Mutations in an antibody Fv directed at 6-carboxy-5,6,7,8-tetrahydropterin synthase

The target, 6-carboxy-5,6,7,8-tetrahydropterin synthase: MRARIIKDFRFEAAQTLPNLPGDHKCTKMHGHSFKVEIAVEGEVNPQIGWVYDHAEISRAMKPIMDRLDHSYLNEIEGLENPTIEYMAAWLWKKLAPQLPGLCEIVIHETPNARCVFRGEL

The starting Fv: VH: EVQLVQSGAEVKKPGSSVKVSCKASGGTFRLDGYSWVRQAPGQGLEWMGAIRPHFRTINYAQKFQGRVTITADESTSTAYMELSSLRSEDTAVYYCARAELLSHYFAYWGQGTLVTVSS VL: NFMLTQPHSVSESPGKTVTISCTRSSGKIRRFYVQWYQQRPGSAPTTVIYEDNQRPSGVPDRFSGSIDSSSNSASLTISGLKTEDEADYYCQSYDVRGKVSVFGGGTKLTVL

Structure prediction before any mutation:
Amino acid sequence: MRARIIKDFRFEAAQTLPNLPGDHKCTKMHGHSFKVEIAVEGEVNPQIGWVYDHAEISRAMKPIMDRLDHSYLNEIEGLENPTIEYMAAWLWKKLAPQLPGLCEIVIHETPNARCVFRGEL
Amino acid sequence: EVQLVQSGAEVKKPGSSVKVSCKASGGTFRLDGYSWVRQAPGQGLEWMGAIRPHFRTINYAQKFQGRVTITADESTSTAYMELSSLRSEDTAVYYCARAELLSHYFAYWGQGTLVTVSS
Amino acid sequence: NFMLTQPHSVSESPGKTVTISCTRSSGKIRRFYVQWYQQRPGSAPTTVIYEDNQRPSGVPDRFSGSIDSSSNSASLTISGLKTEDEADYYCQSYDVRGKVSVFGGGTKLTVL
């Protein structure tokens, strides 16, 4: 029996998108309320009854969320160009060694816009 | 497997220029960053500059600003470093080093290229 | 703009433990990653620690990295010293604002 479990996290941060054309509004500092979804999939353990411990997802995410929340993303190593695509790839690099079965990261920068990343670089 | 193969040793006269190449195999050339790091005889490692082809960015250490030019050719997966106005103090082994996308640590190093500047 | 300061040399006997320090001159070291590279004579550097305390595949677990916020320094610790560990060791960190990489001056480890 296989399942995918998903846990979500939220943070607020400021950013500048420096590589857009110079007349684009996002080249100036602006902020978002981000939502991040972390998906882990695998076989359901028949003794325990789950795919993976949700608390371990939270433990892995805690130091990351503490660094991201109320920050200027561009000052974080690896997020110098902090589009939601690069944020997802950056998160994947931090989480994949810790979370066996990590299969998907989703980042929403607004309620209407999101990036889905499955670890393909 | 990721490999970085550099061009061969060179002997140059003061006032001339040298261009060292670094051919990358394995991995994704355009996604990674390529730094140049030199080491004078008996001395430590000294970062010179880097190119990140994916972002189209180039950065130089202040000491080398105006003398160093770093380029990349994505079609051949090759990074280049050119150092002009050579002096005897530029005698060193020149390394290329590769950092993965969104990372600034050097996971892979070339074999080094000895550049000797002598009259 | 910051400097990374290392002792010029350290020595210890086989089987013992050695620690090499890397002190950051400005900015809080805990906010930035520190890498450690090993360079044997005549060879290119290789990574032994990245992102403060991570070991690349193939690096023995007797190599470890740590951060001490109170002294604003990183440390490379090598336990169970072997003669093959005799090398130069460099710390490195990235200056996010300056967009430059910075190496420490290097430490020669002698295994007596």

The site combines target helix residues, including Arg67, Glu75, Tyr86, Ala89, Trp90, Lys93 and Lys94, with loop residues Asn19, Glu77, Gly78, Glu80, Asn81 and Leu121. It thus offers acidic, basic and nonpolar surfaces. Binder residues are marked VH or VL and numbered sequentially along each chain, without an antibody numbering scheme.

All structures and binding effects described here are computed, and none is measured. Each variant is compared with its parent, the best design up to that point.

1. VL Phe32Lys replaces a CDR-L1 ring that only grazes target Glu77. The variant outperforms the starting design in silico and becomes the parent. The lysine lightly contacts target Glu75 and Glu77, and VH Leu101 gains a backbone hydrogen bond to target Lys93. A positive charge probably suits this acidic patch even without a salt bridge.

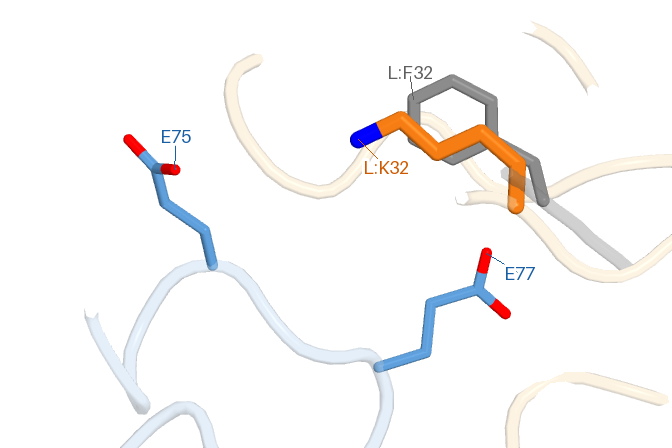
VL Phe32Lys beside target Glu75 and Glu77, with the old side chain gray, the new one orange and target residues blue. In every panel, a dashed line is a polar contact in that particular model; the text counts only contacts that most of the models share.

2. VL Glu51Tyr changes the CDR-L2 residue that forms a salt bridge with target Lys94. The predicted effect is strongly negative, and the parent is kept. No reliable bound structure emerges, but a likely cause is that a bulky, neutral ring cannot replace the carboxylate as the lysine's partner.

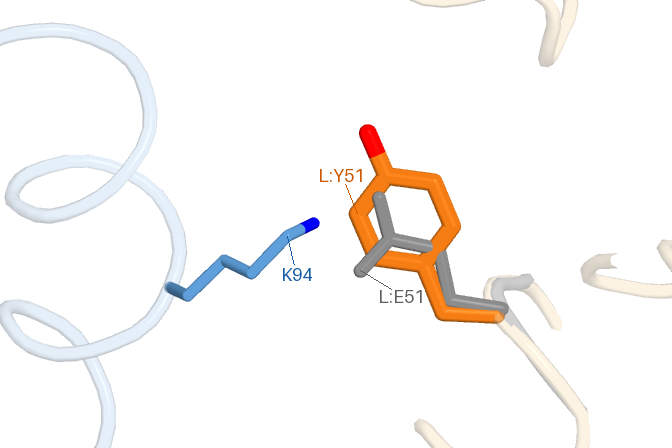
VL Glu51Tyr on the parent's pose, with target Lys94.

3. VL Tyr94Asn alters a CDR-L3 residue that rests against target Glu77. This variant is far inferior by the score and is set aside. Its placement on the target is uncertain. The shorter asparagine may fail to reach the glutamate or to support the loop as the ring does.

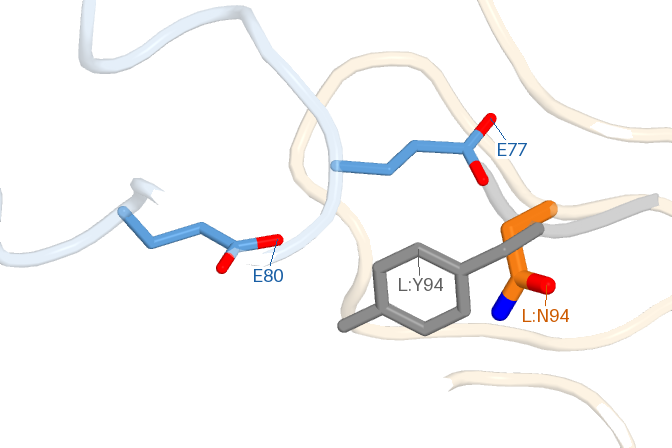
VL Tyr94Asn on the parent's pose, with target Glu77 and Glu80.

4. VH Phe55Leu and VH Glu100Asp come together. In the parent, the CDR-H2 phenylalanine lies against target Tyr86, and the CDR-H3 glutamate forms a salt bridge with target Lys93. The pair is predicted to be beneficial, and both mutations are carried forward. The aspartate keeps the salt bridge, while the leucine meets target Glu80 and Asn81. VH His54 and VH Arg56 gain hydrogen bonds to target Asn19, the former giving up its bond to target Tyr86, and VL Tyr33 loses packing against target Arg67 and Lys94. A repositioned CDR-H2 may account for the gain, but neither mutation can be credited alone.

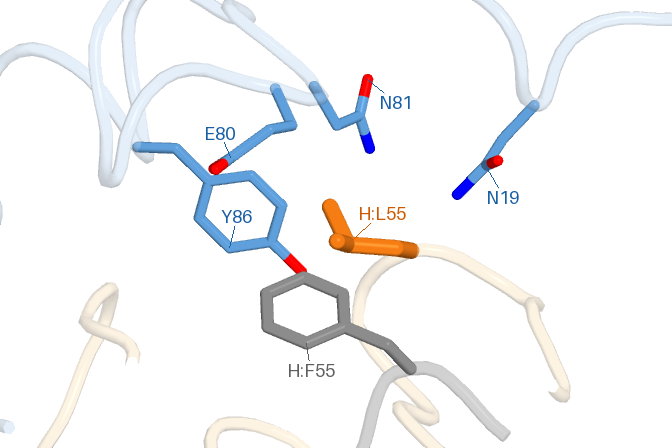
VH Phe55Leu with target Asn19, Glu80, Asn81 and Tyr86.

5. VH Leu101Gln is paired with VL Tyr94Lys. The CDR-H3 leucine contacts target Lys93 and Leu121, with a backbone hydrogen bond to the former, while the tyrosine brushes target Glu77 and Glu80. The variant underperforms badly in silico, so the parent stands. No dependable pose is obtained. Lost nonpolar packing in VH could contribute, as could removal of the VL ring, which is costly by itself in variant 3.

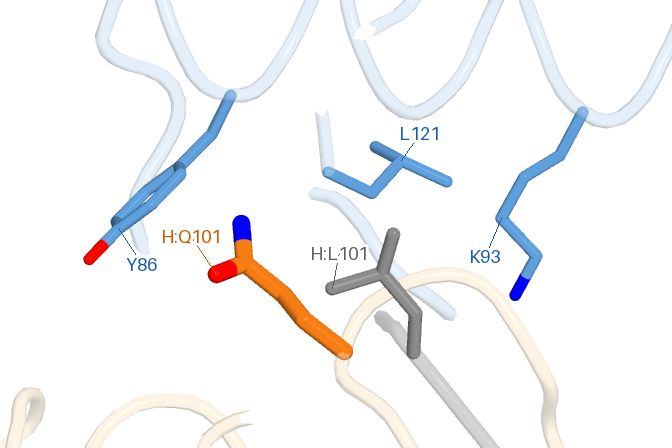
VH Leu101Gln on the parent's pose, with target Tyr86, Lys93 and Leu121.

6. VH Leu101Phe changes only that leucine, which sits against target Lys93 and Leu121. The variant is superior by the score and becomes the parent. Phenylalanine keeps the backbone hydrogen bond to target Lys93 and now spans target Tyr86 and Leu121. The backbone hydrogen bond to target Asn19 passes from VH His54 to VH Leu55, VH Arg56 loses its hydrogen bond there, and VH Asp100 loses its salt bridge. The larger ring plausibly covers the nonpolar surface well enough to outweigh these losses.

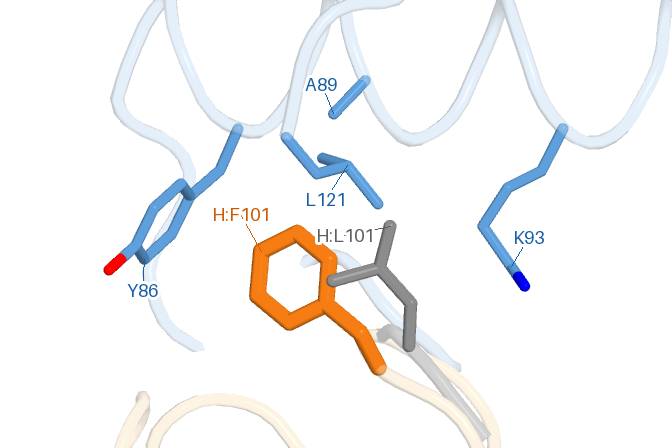
VH Leu101Phe with target Tyr86, Ala89, Lys93 and Leu121.

7. VL Lys28Ser affects a CDR-L1 residue with no persistent target contact. The mutation is predicted to be neutral and is not retained. Serine also stays clear of the target, which probably explains why the change in length and charge matters little.

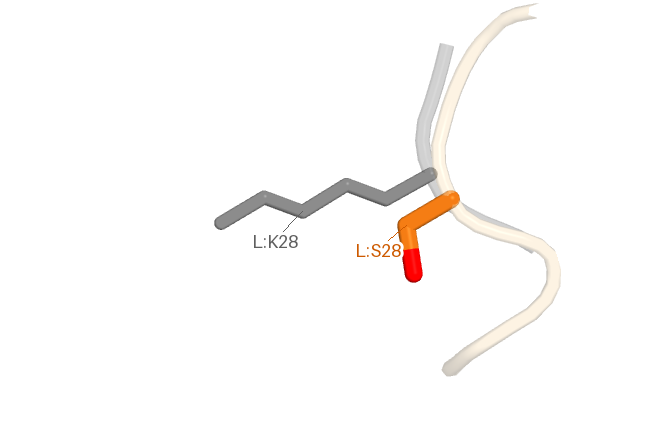
VL Lys28Ser, with no target residue near enough to draw.

8. VH Phe101Asp is combined with VL Arg31Leu. The phenylalanine lies across target Tyr86 and Leu121, while the CDR-L1 arginine touches target Arg67, bringing like charges close. Together they are predicted to be highly deleterious, and neither is kept. The complex cannot be modelled with confidence. A carboxylate on nonpolar surface may cost more than any relief of repulsion returns, although the VL arginine may also supply useful packing.

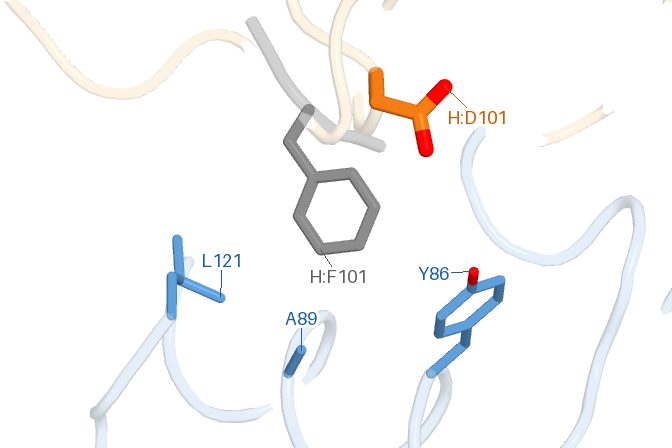
VH Phe101Asp on the parent's pose, with target Tyr86, Ala89 and Leu121.

9. VH Arg56His replaces a CDR-H2 side chain that leans on target Asn19. The score is essentially unchanged, and so the parent remains. Histidine makes the same contact, though VH Leu55 loses its backbone hydrogen bond to that asparagine. Neither this bond nor the arginine's charge appears essential.

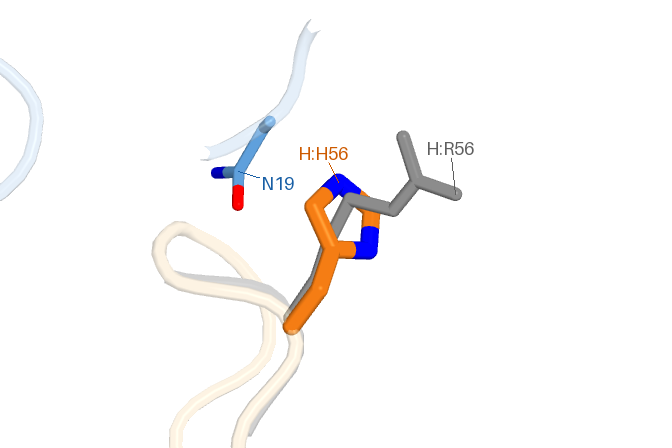
VH Arg56His with target Asn19.

10. VH Ser103Gly removes a CDR-H3 side chain at a position that only skims target Lys93. The predicted effect is large and negative, so serine stays. Glycine keeps the slight contact, but VH Leu55 and VH Arg56 lose their interactions with target Asn19, and VL Tyr94 loses its packing against target Glu77. The local contact does not explain the result; glycine may make the loop too flexible.

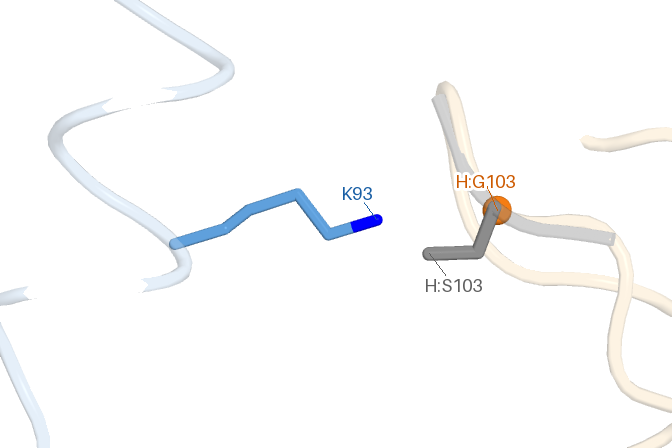
VH Ser103Gly with target Lys93.

11. VH Leu55His changes a residue that contacts target Glu80 and makes a backbone hydrogen bond to target Asn19. By the score the variant is markedly inferior, and it is dropped. Histidine instead packs against target Tyr86 and hydrogen-bonds to it, while VH Arg56 loses contact with target Asn19. Burying a polar ring may cost more than the new bond repays.

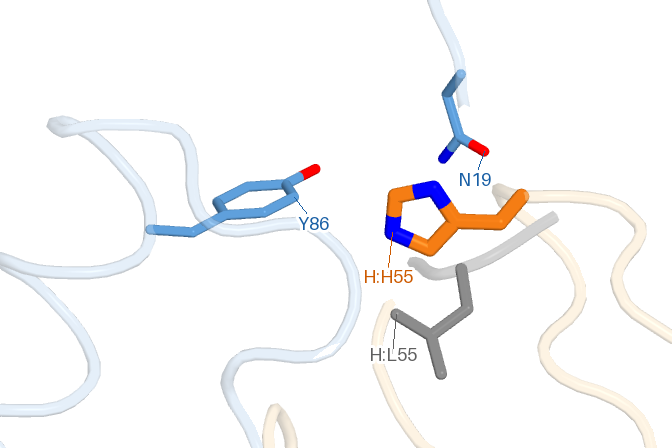
VH Leu55His with target Asn19 and Tyr86, the parent overlaid on the variant's pose.

12. VL Tyr33Asn replaces a CDR-L1 residue that packs against target Glu77, makes a backbone hydrogen bond to it, and also hydrogen-bonds to target Lys94. In silico the variant greatly underperforms the parent, which is retained. No trustworthy pose results. Asparagine is probably too short to link the target's acidic loop and helical lysine as tyrosine does.

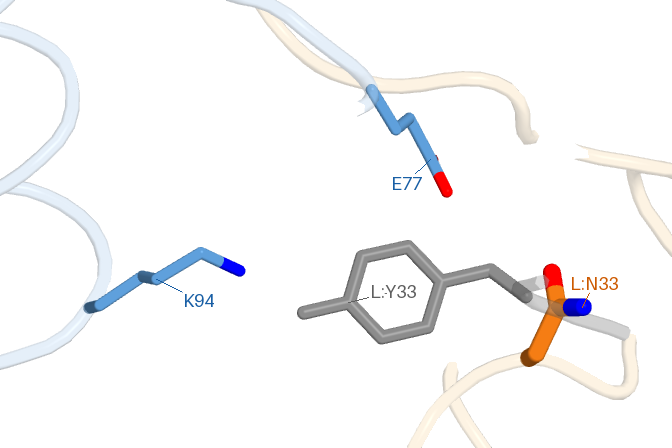
VL Tyr33Asn with target Glu77 and Lys94.

13. VL Val96Tyr enlarges a CDR-L3 residue lying against target Glu75 and Glu77. The mutation is predicted to be strongly deleterious and is not adopted. Its contacts cannot be assigned reliably, but the ring may crowd a space that suits compact valine.

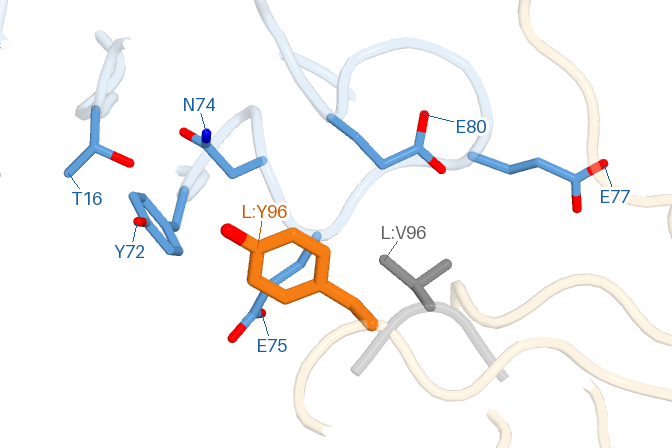
VL Val96Tyr with target residues including Asn74, Glu75, Glu77 and Glu80.

14. VH Phe101Tyr accompanies VL Glu51Pro. The phenylalanine covers target Tyr86 and Leu121, and the glutamate pairs with target Lys94. Their joint predicted effect is sharply negative, leaving the parent in place. The binding geometry is unresolved. Loss of the salt bridge could suffice, as variant 2 suggests, and proline may distort CDR-L2, so the added hydroxyl in VH cannot be judged separately.

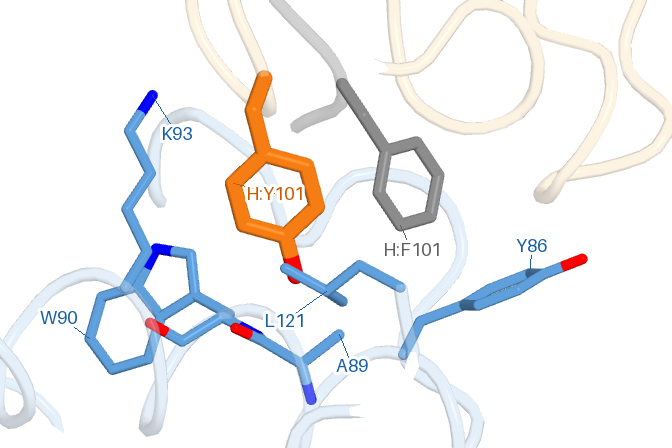
VH Phe101Tyr with target Tyr86, Ala89, Trp90, Lys93 and Leu121.

15. VH Leu55Phe is made with VH Ala99Ser. The leucine engages target Asn19 and Glu80, whereas the CDR-H3 alanine has no lasting target contact. The combination is predicted to be about neutral, and the parent is kept. Serine likewise makes no steady contact, and phenylalanine returns to target Tyr86. VH His54 regains its hydrogen bond to that tyrosine and VH Leu31 meets target Leu121, while VH Arg56 leaves target Asn19 and VH Phe101 loses its backbone hydrogen bond. CDR-H2 seems to have two comparable arrangements, although an offsetting effect of the serine is possible.

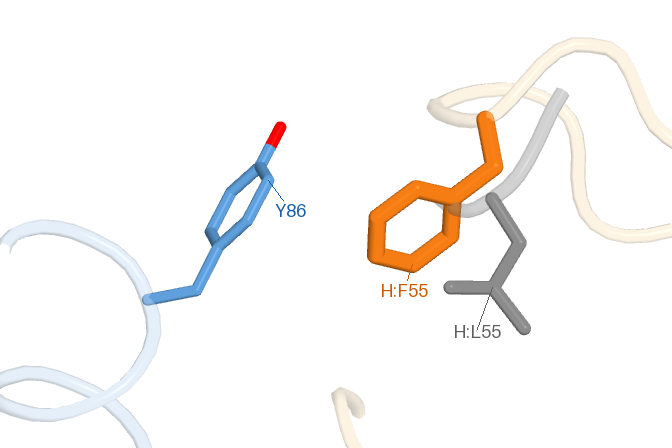
VH Leu55Phe with target Tyr86, the parent overlaid on the variant's pose.

The best design is variant 6, carrying VL Phe32Lys with VH Phe55Leu, Glu100Asp and Leu101Phe. It is far superior to the start by the score, and its interface is predicted with moderate confidence.

Its sequence: VH: EVQLVQSGAEVKKPGSSVKVSCKASGGTFRLDGYSWVRQAPGQGLEWMGAIRPHLRTINYAQKFQGRVTITADESTSTAYMELSSLRSEDTAVYYCARADFLSHYFAYWGQGTLVTVSS VL: NFMLTQPHSVSESPGKTVTISCTRSSGKIRRKYVQWYQQRPGSAPTTVIYEDNQRPSGVPDRFSGSIDSSSNSASLTISGLKTEDEADYYCQSYDVRGKVSVFGGGTKLTVL

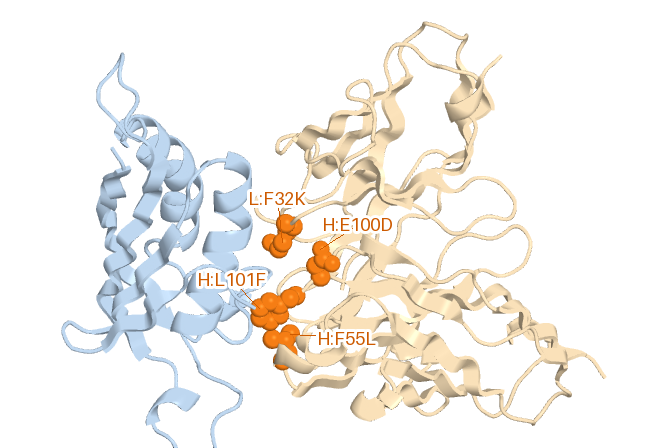
The final complex, with the target pale blue, the binder pale orange and side chains that differ from the start as orange spheres.

The predictions favor a binder that covers the target's nonpolar surface with CDR-H3. Phenylalanine is preferred to leucine at VH 101, against target Tyr86 and Leu121. Beside it, VH Leu102 lies on target Gly78, Tyr86, Ala89, Trp90 and Lys93, and VH His104 hydrogen-bonds to target Glu80, though neither is varied here. At the charged surfaces, the predictions favor glutamate at VL 51 for target Lys94, tyrosines at VL 33 and VL 94 around target Glu77, and lysine at VL 32 and compact valine at VL 96 near target Glu75 and Glu77. VH 55 appears to suit a nonpolar leucine or phenylalanine, while VH 56 and VL 28 tolerate the substitutions tried.

On the same computed evidence, the changes to avoid are removing the charge at VL 51, shortening either of those VL tyrosines, and placing a large ring at VL 96, histidine at VH 55 or glycine at VH 103. Polar residues at VH 101 are also suspect, but they appear only alongside other mutations.